Biochemist: The target is a Drosophila acylphosphatase-like domain-containing protein, possibly just one domain of it: MSLRYELSEPIAVYRVSYKLFLPDVKALMPRAAQKANELNVRGYMTYTQCGYAVSGELEGTQEKLEQMMSWLQQETPKGSELPQFGQYQLQLKPGYDDFFCC

The starting minibinder is: GDEEIELMEEYLERMEAIDVDDEDKFNRVGARFMQQVRRSKKLSKSTKKKIAKTMSDMMRAPPKKGKKANVRQRLRYIRKIRKLL

The two are predicted to dock like this:
């Protein structure tokens, strides 16, 4: 008899950094928080000191991050600089409790 | 109790030390500071709002000419936050 405890595969949690370039960053923040909470994506969004951008981190499963990033791209106005997304970074444990703007 | 406030002060010290040109690192550490503020059971909702507003004001403040002036501006905002703890 093999004495192997059954491995349950944990759902991998990733973190990705981002920067968005928007003329109306103030209107985006509450909508982004609502969408992130709907998707169970954690992290933050904050103003950059350039005045016309926001940046932050997104944390969640790969599938939910893809949905959130797609949503963020759709919210970028045509003619604006394209959003920047960093590499997925595997997380050993969640770093954020929810998604918040600061 | 006191450990919670000490952790928040450690975050503020890290924010003070980050190069003013390293915006990404500053924002990340600031966000983690704000998560500790939001988790706090010792701070009132009113205090949390004041800290959040001061953080937002700092992040939106127009940059000054020169590194020294920008360091002084950051230190003024962080001092305001520290007084609220």
């Amino acid at each position: 008899m093999s004495l192997r405890y059954e491995l349950s595969e944990p759902i991998a949690v990733y973190r990705v950094s981002y920067k968005l370039f928007l003329p109306d960053v103030k209107a985006l923040m509450p909508r982004a928080a609502q969408k992130a909470n709907e998707l169970n994506v954690r992290g933050y969004m904050t103003y950059t000191q350039c005045g016309y951008a926001v940046s932050g981190e997104l944390e969640g499963t790969q599938e939910k991050l893809e949905q959130m990033m797609s949503w963020l791209q759709q919210e970028t106005p045509k003619g604006s600089e394209l959003p920047q997304f960093g590499q997925y970074q595997l997380q050993l444990k969640p770093g954020y409790d929810d998604f918040f703007c600061c | 109790g006191d450990e919670e406030i000490e952790l928040m002060e450690e975050y503020l010290e890290r924010m003070e030390a980050i190069d003013v040109d390293d915006e990404d690192k500053f924002n990340r550490v600031g966000a983690r500071f704000m998560q500790q503020v939001r988790r706090s059971k010792k701070l009132s909702k009113s205090t949390k709002k004041k800290i959040a507003k001061t953080m937002s004001d700092m992040m939106r403040a127009p940059p000054k000419k020169g590194k020294k002036a920008n360091v002084r501006q950051r230190l003024r905002y962080i001092r305001k936050i520290r007084k609220l703890l």

Structural biologist: Every structure and binding outcome here is computed, and none is measured.

Biochemist: Is the predicted effect of R28E on affinity positive, negative, or null?

Structural biologist: Negative. Arg28, in the binder's second helix, rests against target Glu57. Glutamate puts a like charge beside that acid, so repulsion is the likely cost. The starting design remains the baseline.

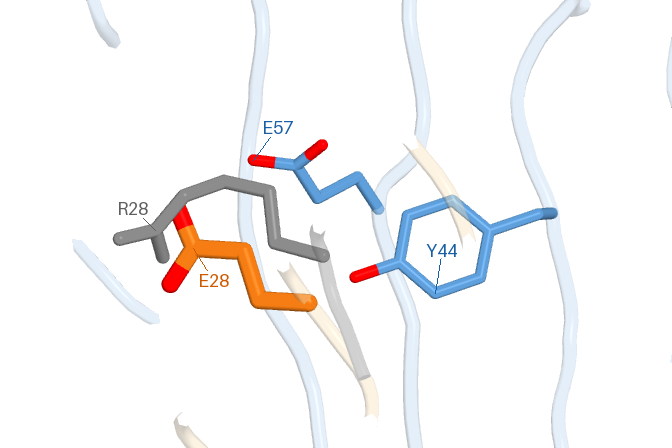
R28E near target Tyr44 and Glu57, with the old side chain gray, the new one orange and target residues blue. Only one of the repeated predictions is pictured each time, with dashes for its possible hydrogen bonds; the text counts only contacts that most of the models share.

Biochemist: Which direction does predicted affinity move with G30M?

Structural biologist: Upward. Binder Gly30, also in helix 2, has no side chain to offer. Methionine reaches Thr46 and Cys102 on the target's strands, probably burying exposed surface. Target Glu57 also switches its salt bridge from binder Arg32 to Arg28. G30M joins the baseline.

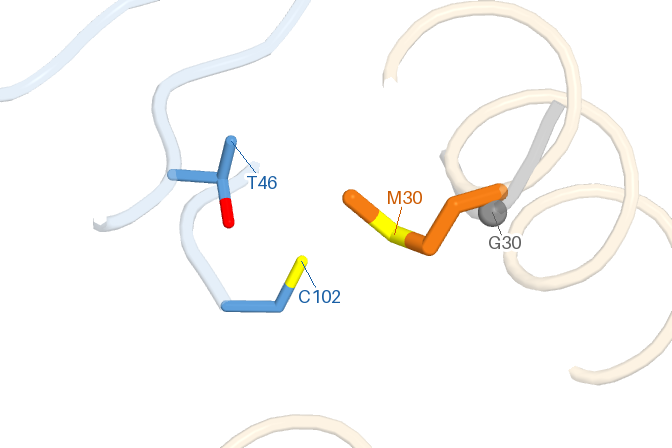
G30M with target Thr46 and Cys102.

Biochemist: Does G1S with V20I improve modelled recognition of the target?

Structural biologist: No; recognition is essentially unaffected. Neither binder loop position holds a lasting target contact before or after, and neither substitution is kept.

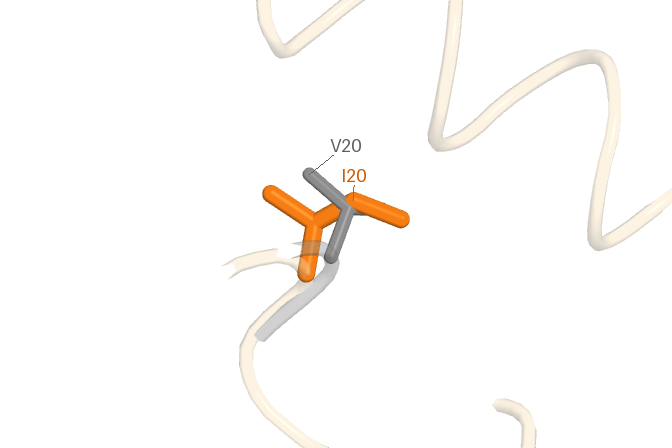
V20I, with no target residue near enough to draw.

Biochemist: Is the variant with E16I and P62V predicted to be a poorer binder than the baseline?

Structural biologist: No, a roughly equivalent one. Binder positions 16, in helix 1, and 62, in a loop, stay off the target. Binder Pro63 newly meets target Gln49, without evident benefit. The baseline stands.

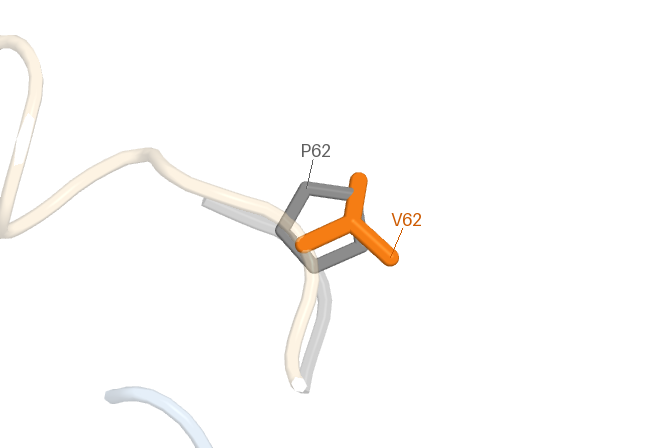
P62V, with no target residue within drawing range.

Biochemist: What is the computed effect of R60K with N70H?

Structural biologist: Positive, and both are kept. In binder helix 3, Lys60 lies against target Tyr47 as arginine did. In helix 4, His70 grazes target Gln49, where asparagine had no regular contact. Binder Gln35 trades a hydrogen bond to the target's Gly95 backbone for one to Asp97, and binder Arg32 reclaims target Glu57 from Arg28. Neither substitution can be credited alone.

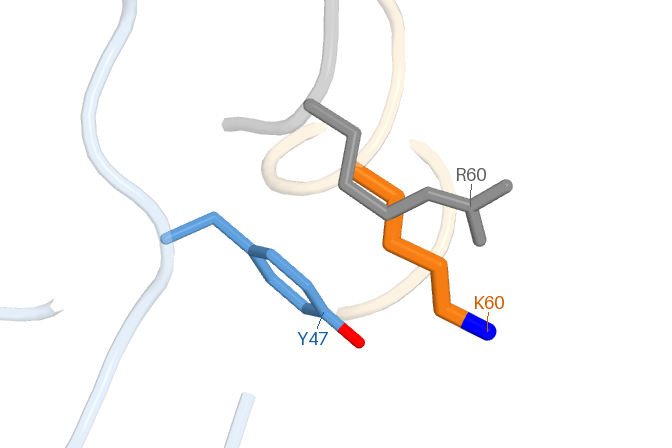
R60K beside target Tyr47.

Biochemist: Where does predicted affinity go with P62V and A69K?

Structural biologist: Nowhere; it stays about level. Neither the binder's loop position 62 nor position 69 in helix 4 engages the target with either side chain. Both substitutions are dropped.

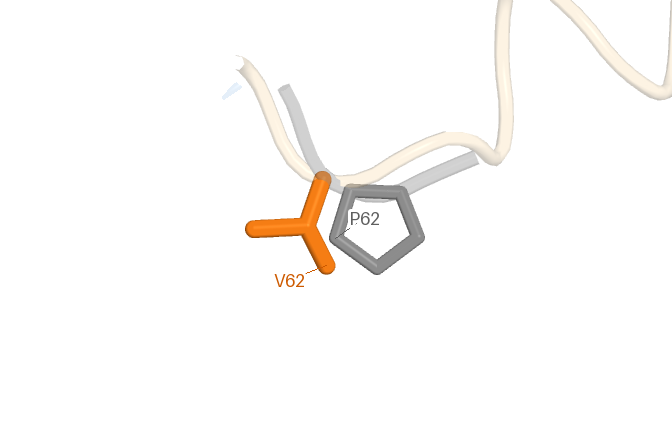
P62V, with no target residue close enough to show.

Biochemist: Do V20I and A31V improve predicted recognition?

Structural biologist: No, it is about the same. Binder residue 20 now hydrogen-bonds to target Gln49 through its backbone, which either side chain allows. In helix 2, Val31 sits against target Tyr44 and Tyr96, as alanine did. Binder Gln35 regains the target's Gly95 backbone, while binder Asn27 and Arg32 lose contacts. The baseline is unchanged.

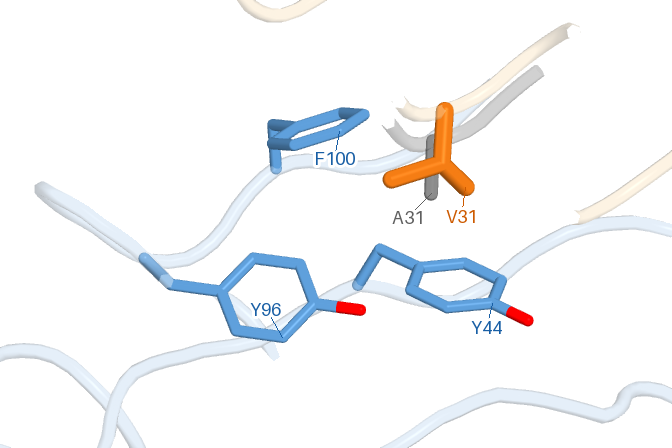
A31V among target Tyr44, Tyr96 and Phe100.

Biochemist: Is the variant with A31V and L43F expected to bind more poorly?

Structural biologist: No, better, and it becomes the baseline. Val31 meets the same tyrosines, and the surrounding contacts shift much as before, except that binder Gln35 also touches target Phe100. Binder loop position 43 stays clear of the target as leucine or phenylalanine. Since A31V brought no gain alongside V20I, Phe43 may help indirectly, but this step cannot separate the pair.

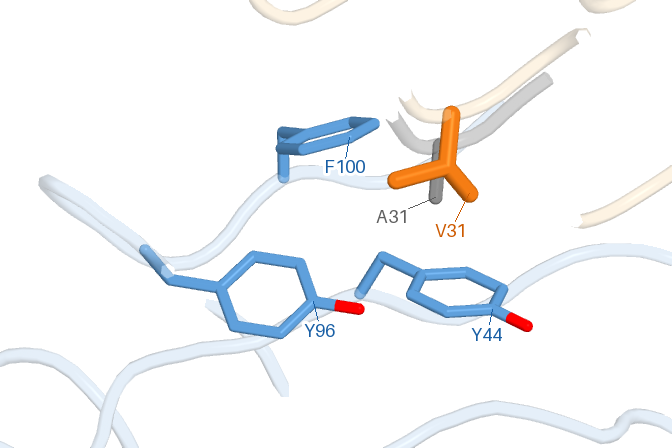
A31V facing target Tyr44, Tyr96 and Phe100.

Biochemist: Is the modelled effect of S56P positive, negative, or null?

Structural biologist: Strongly negative. Proline touches target Cys102 as serine did, but neighboring binder Met55 loses that contact. Proline lacks a backbone amide hydrogen and probably distorts helix 3. Ser56 stays.

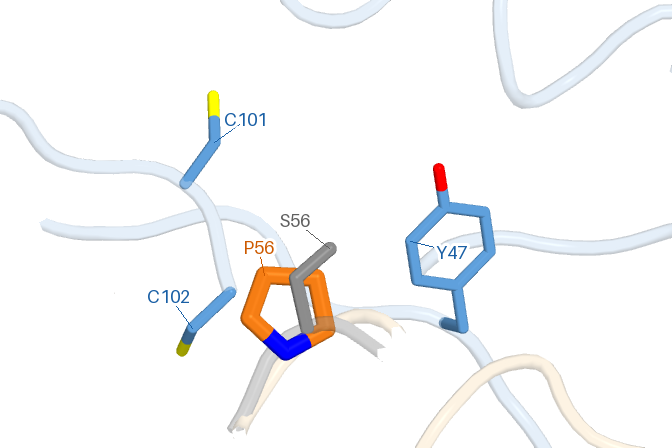
S56P near target Tyr47, Cys101 and Cys102.

Biochemist: Which way does predicted affinity move with R39N and M59N?

Structural biologist: Sharply downward, so neither is kept. In binder helix 2, position 39 exchanges a salt bridge with target Asp97 for a hydrogen bond. In helix 3, Met59 covered target Tyr47 and Cys102; asparagine instead hydrogen-bonds to Thr46 and the Cys102 backbone. Binder Val20, Glu23 and Met55 lose contacts too. The new bonds apparently cannot replace the charge pairing and nonpolar burial.

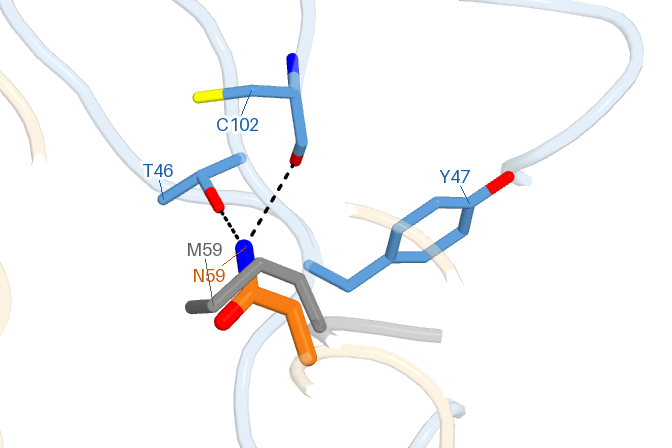
M59N with target Thr46, Tyr47 and Cys102.

Biochemist: Does Q35L with K60D improve computed recognition?

Structural biologist: No, recognition worsens greatly. Binder Leu35 still meets target Tyr96, but loses Phe100 and cannot make glutamine's hydrogen bond to Gly95. Binder Asp60 gains a salt bridge with target Lys26 and hydrogen bonds to Tyr47, yet binder Met30 leaves target Thr46 and binder Val31 leaves Tyr96. Those losses may outweigh the polar gains. Both are discarded.

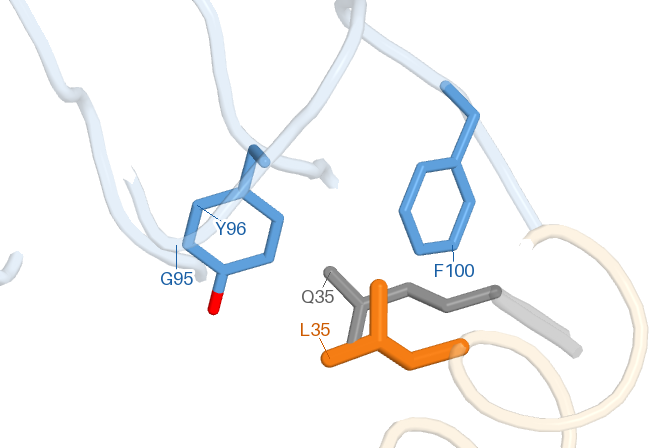
Q35L near target Gly95, Tyr96 and Phe100.

Biochemist: Is the V31F variant predicted to bind more poorly than the baseline?

Structural biologist: Yes, far more poorly. The ring keeps target Tyr44, gives up Tyr96 and reaches Thr46, Phe100 and Cys102. Meanwhile binder Met30 loses Thr46 and Cys102, and binder Met34 loses Phe100. Phenylalanine seems to crowd out its own neighbors, so Val31 stays.

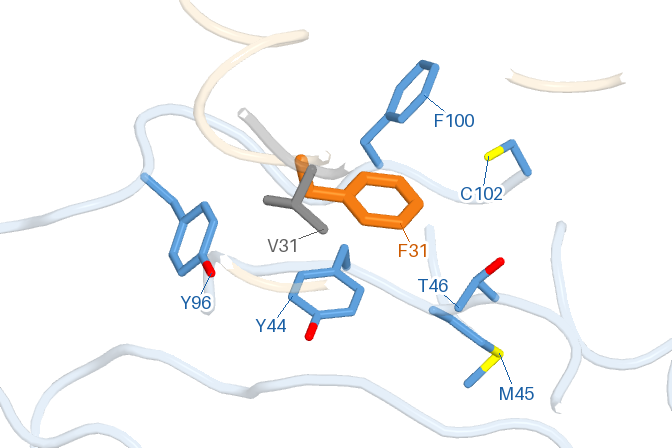
V31F among target Tyr44, Thr46, Tyr96, Phe100 and Cys102.

Biochemist: What is the predicted effect of V31L with K60Q?

Structural biologist: Strongly negative. Binder Val31 and Lys60 lay against the target's tyrosines, but this variant cannot be placed reliably, so its contacts are unknown. Leucine may be too bulky, as phenylalanine seemed to be, though K60Q could also be responsible. Neither is retained.

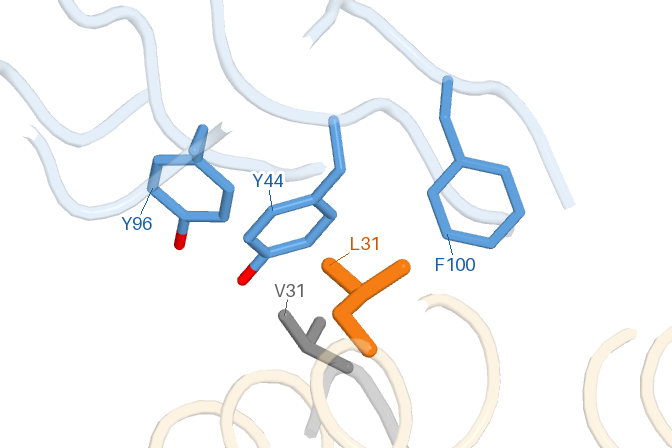
V31L with target Tyr44, Tyr96 and Phe100.

Biochemist: Where does modelled affinity go with R38K and K60Q?

Structural biologist: Far downward. In binder helix 2, Lys38 preserves the salt bridge with target Asp98 but loses arginine's contact with Phe100, perhaps because it lacks the flat guanidinium group. Binder Gln60 still touches target Tyr47, though without lysine's charge. Either substitution could matter, and the baseline holds.

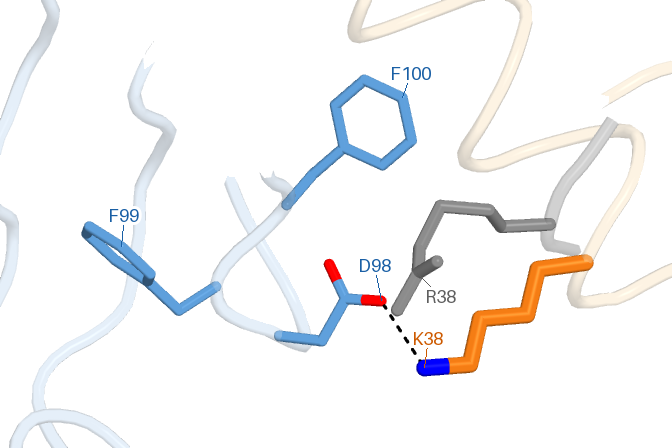
R38K beside target Asp98, Phe99 and Phe100.

Biochemist: Do M30L and K60Q improve predicted recognition?

Structural biologist: No, it becomes much worse, and both are dropped. Binder Leu30 keeps target Cys102 but misses Thr46, which the longer methionine reached. Binder Gln60 remains against target Tyr47, while binder Val20, Val31 and Met55 lose contacts. K60Q recurs in these large losses, making it suspect, but always with another substitution.

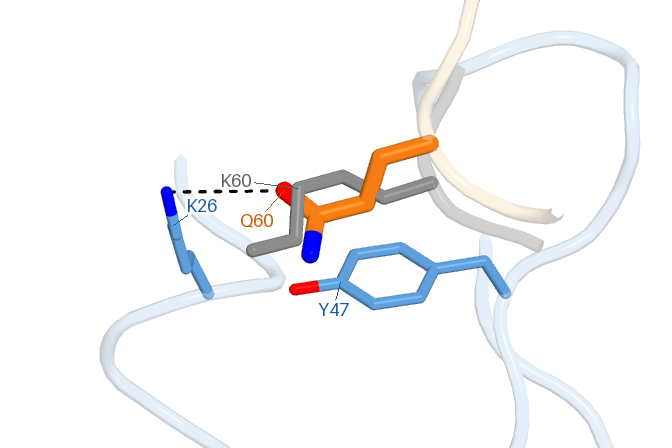
K60Q near target Lys26 and Tyr47.

Biochemist: Is the R74Q variant expected to be a poorer binder?

Structural biologist: Yes, much poorer. Arg74, in binder helix 4, only brushes target Gln49, and glutamine makes no lasting contact. Binder Val20, Glu23 and Pro63 also lose contacts with Gln49, with Glu23 and Pro63 finding target Thr48 and Cys50 instead. Arginine may organize this edge, though its own faint contact hardly explains the loss. It stays.

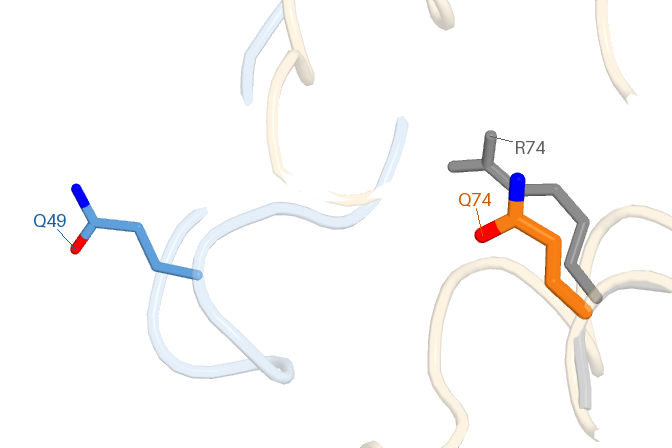
R74Q near target Gln49.

Biochemist: Is the computed effect of Q35N with R38A positive, negative, or null?

Structural biologist: Strongly negative, so neither is kept. The shorter binder Asn35 hydrogen-bonds to the target's Asp97 backbone, abandoning Gly95, Tyr96 and Phe100. Binder Ala38 still touches target Phe100 but cannot pair with Asp98. Together, these changes probably loosen helix 2's hold on that loop.

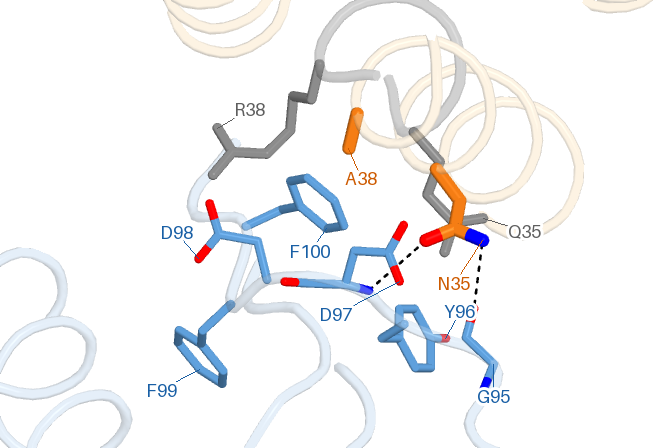
Q35N and R38A along the target stretch from Gly95 to Phe100.

Biochemist: Which design is best overall?

Structural biologist: The one carrying G30M, A31V, L43F, R60K and N70H. It is predicted to bind far better than the start, with a confidently modelled interface: GDEEIELMEEYLERMEAIDVDDEDKFNRVMVRFMQQVRRSKKFSKSTKKKIAKTMSDMMKAPPKKGKKAHVRQRLRYIRKIRKLL

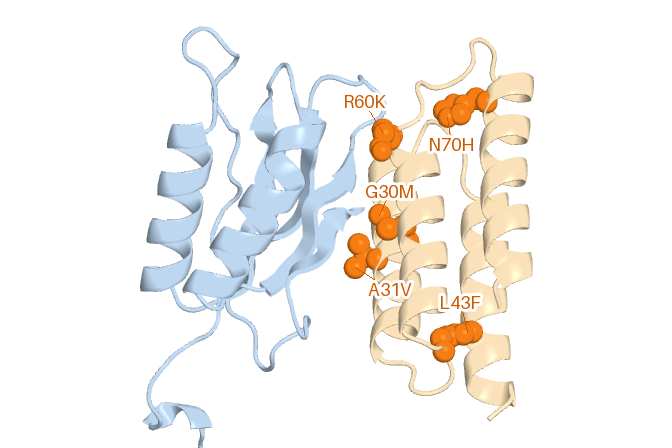
The final complex, with the target pale blue, the binder pale orange and side chains that differ from the start as orange spheres.

Biochemist: What does this target want from a binder?

Structural biologist: The predictions favor fitted nonpolar contacts across its strands. Binder Met30 covers target Thr46 and Cys102, a small residue at 31 fits against Tyr44 and Tyr96, and binder Met34 meets Phe100. From helix 3, Met55, Ser56 and Met59 gather around target Cys102, with Met59 and Lys60 against Tyr47.

Around that patch, they favor binder Gln35 bonding to the target's Gly95 backbone, and arginines at 38 and 39 pairing with target Asp98 and Asp97. Binder Val20, Glu23 and Pro63 hold target Gln49, with binder Arg74 best left in place.

They disfavor an acid facing target Glu57, bulk at binder position 31 and proline at 56. On evidence from paired substitutions only, they also disfavor shortening residues 30, 35, 38, 39 or 59, and losing the positive charge at 60. New contacts appear to offer little when they displace established ones.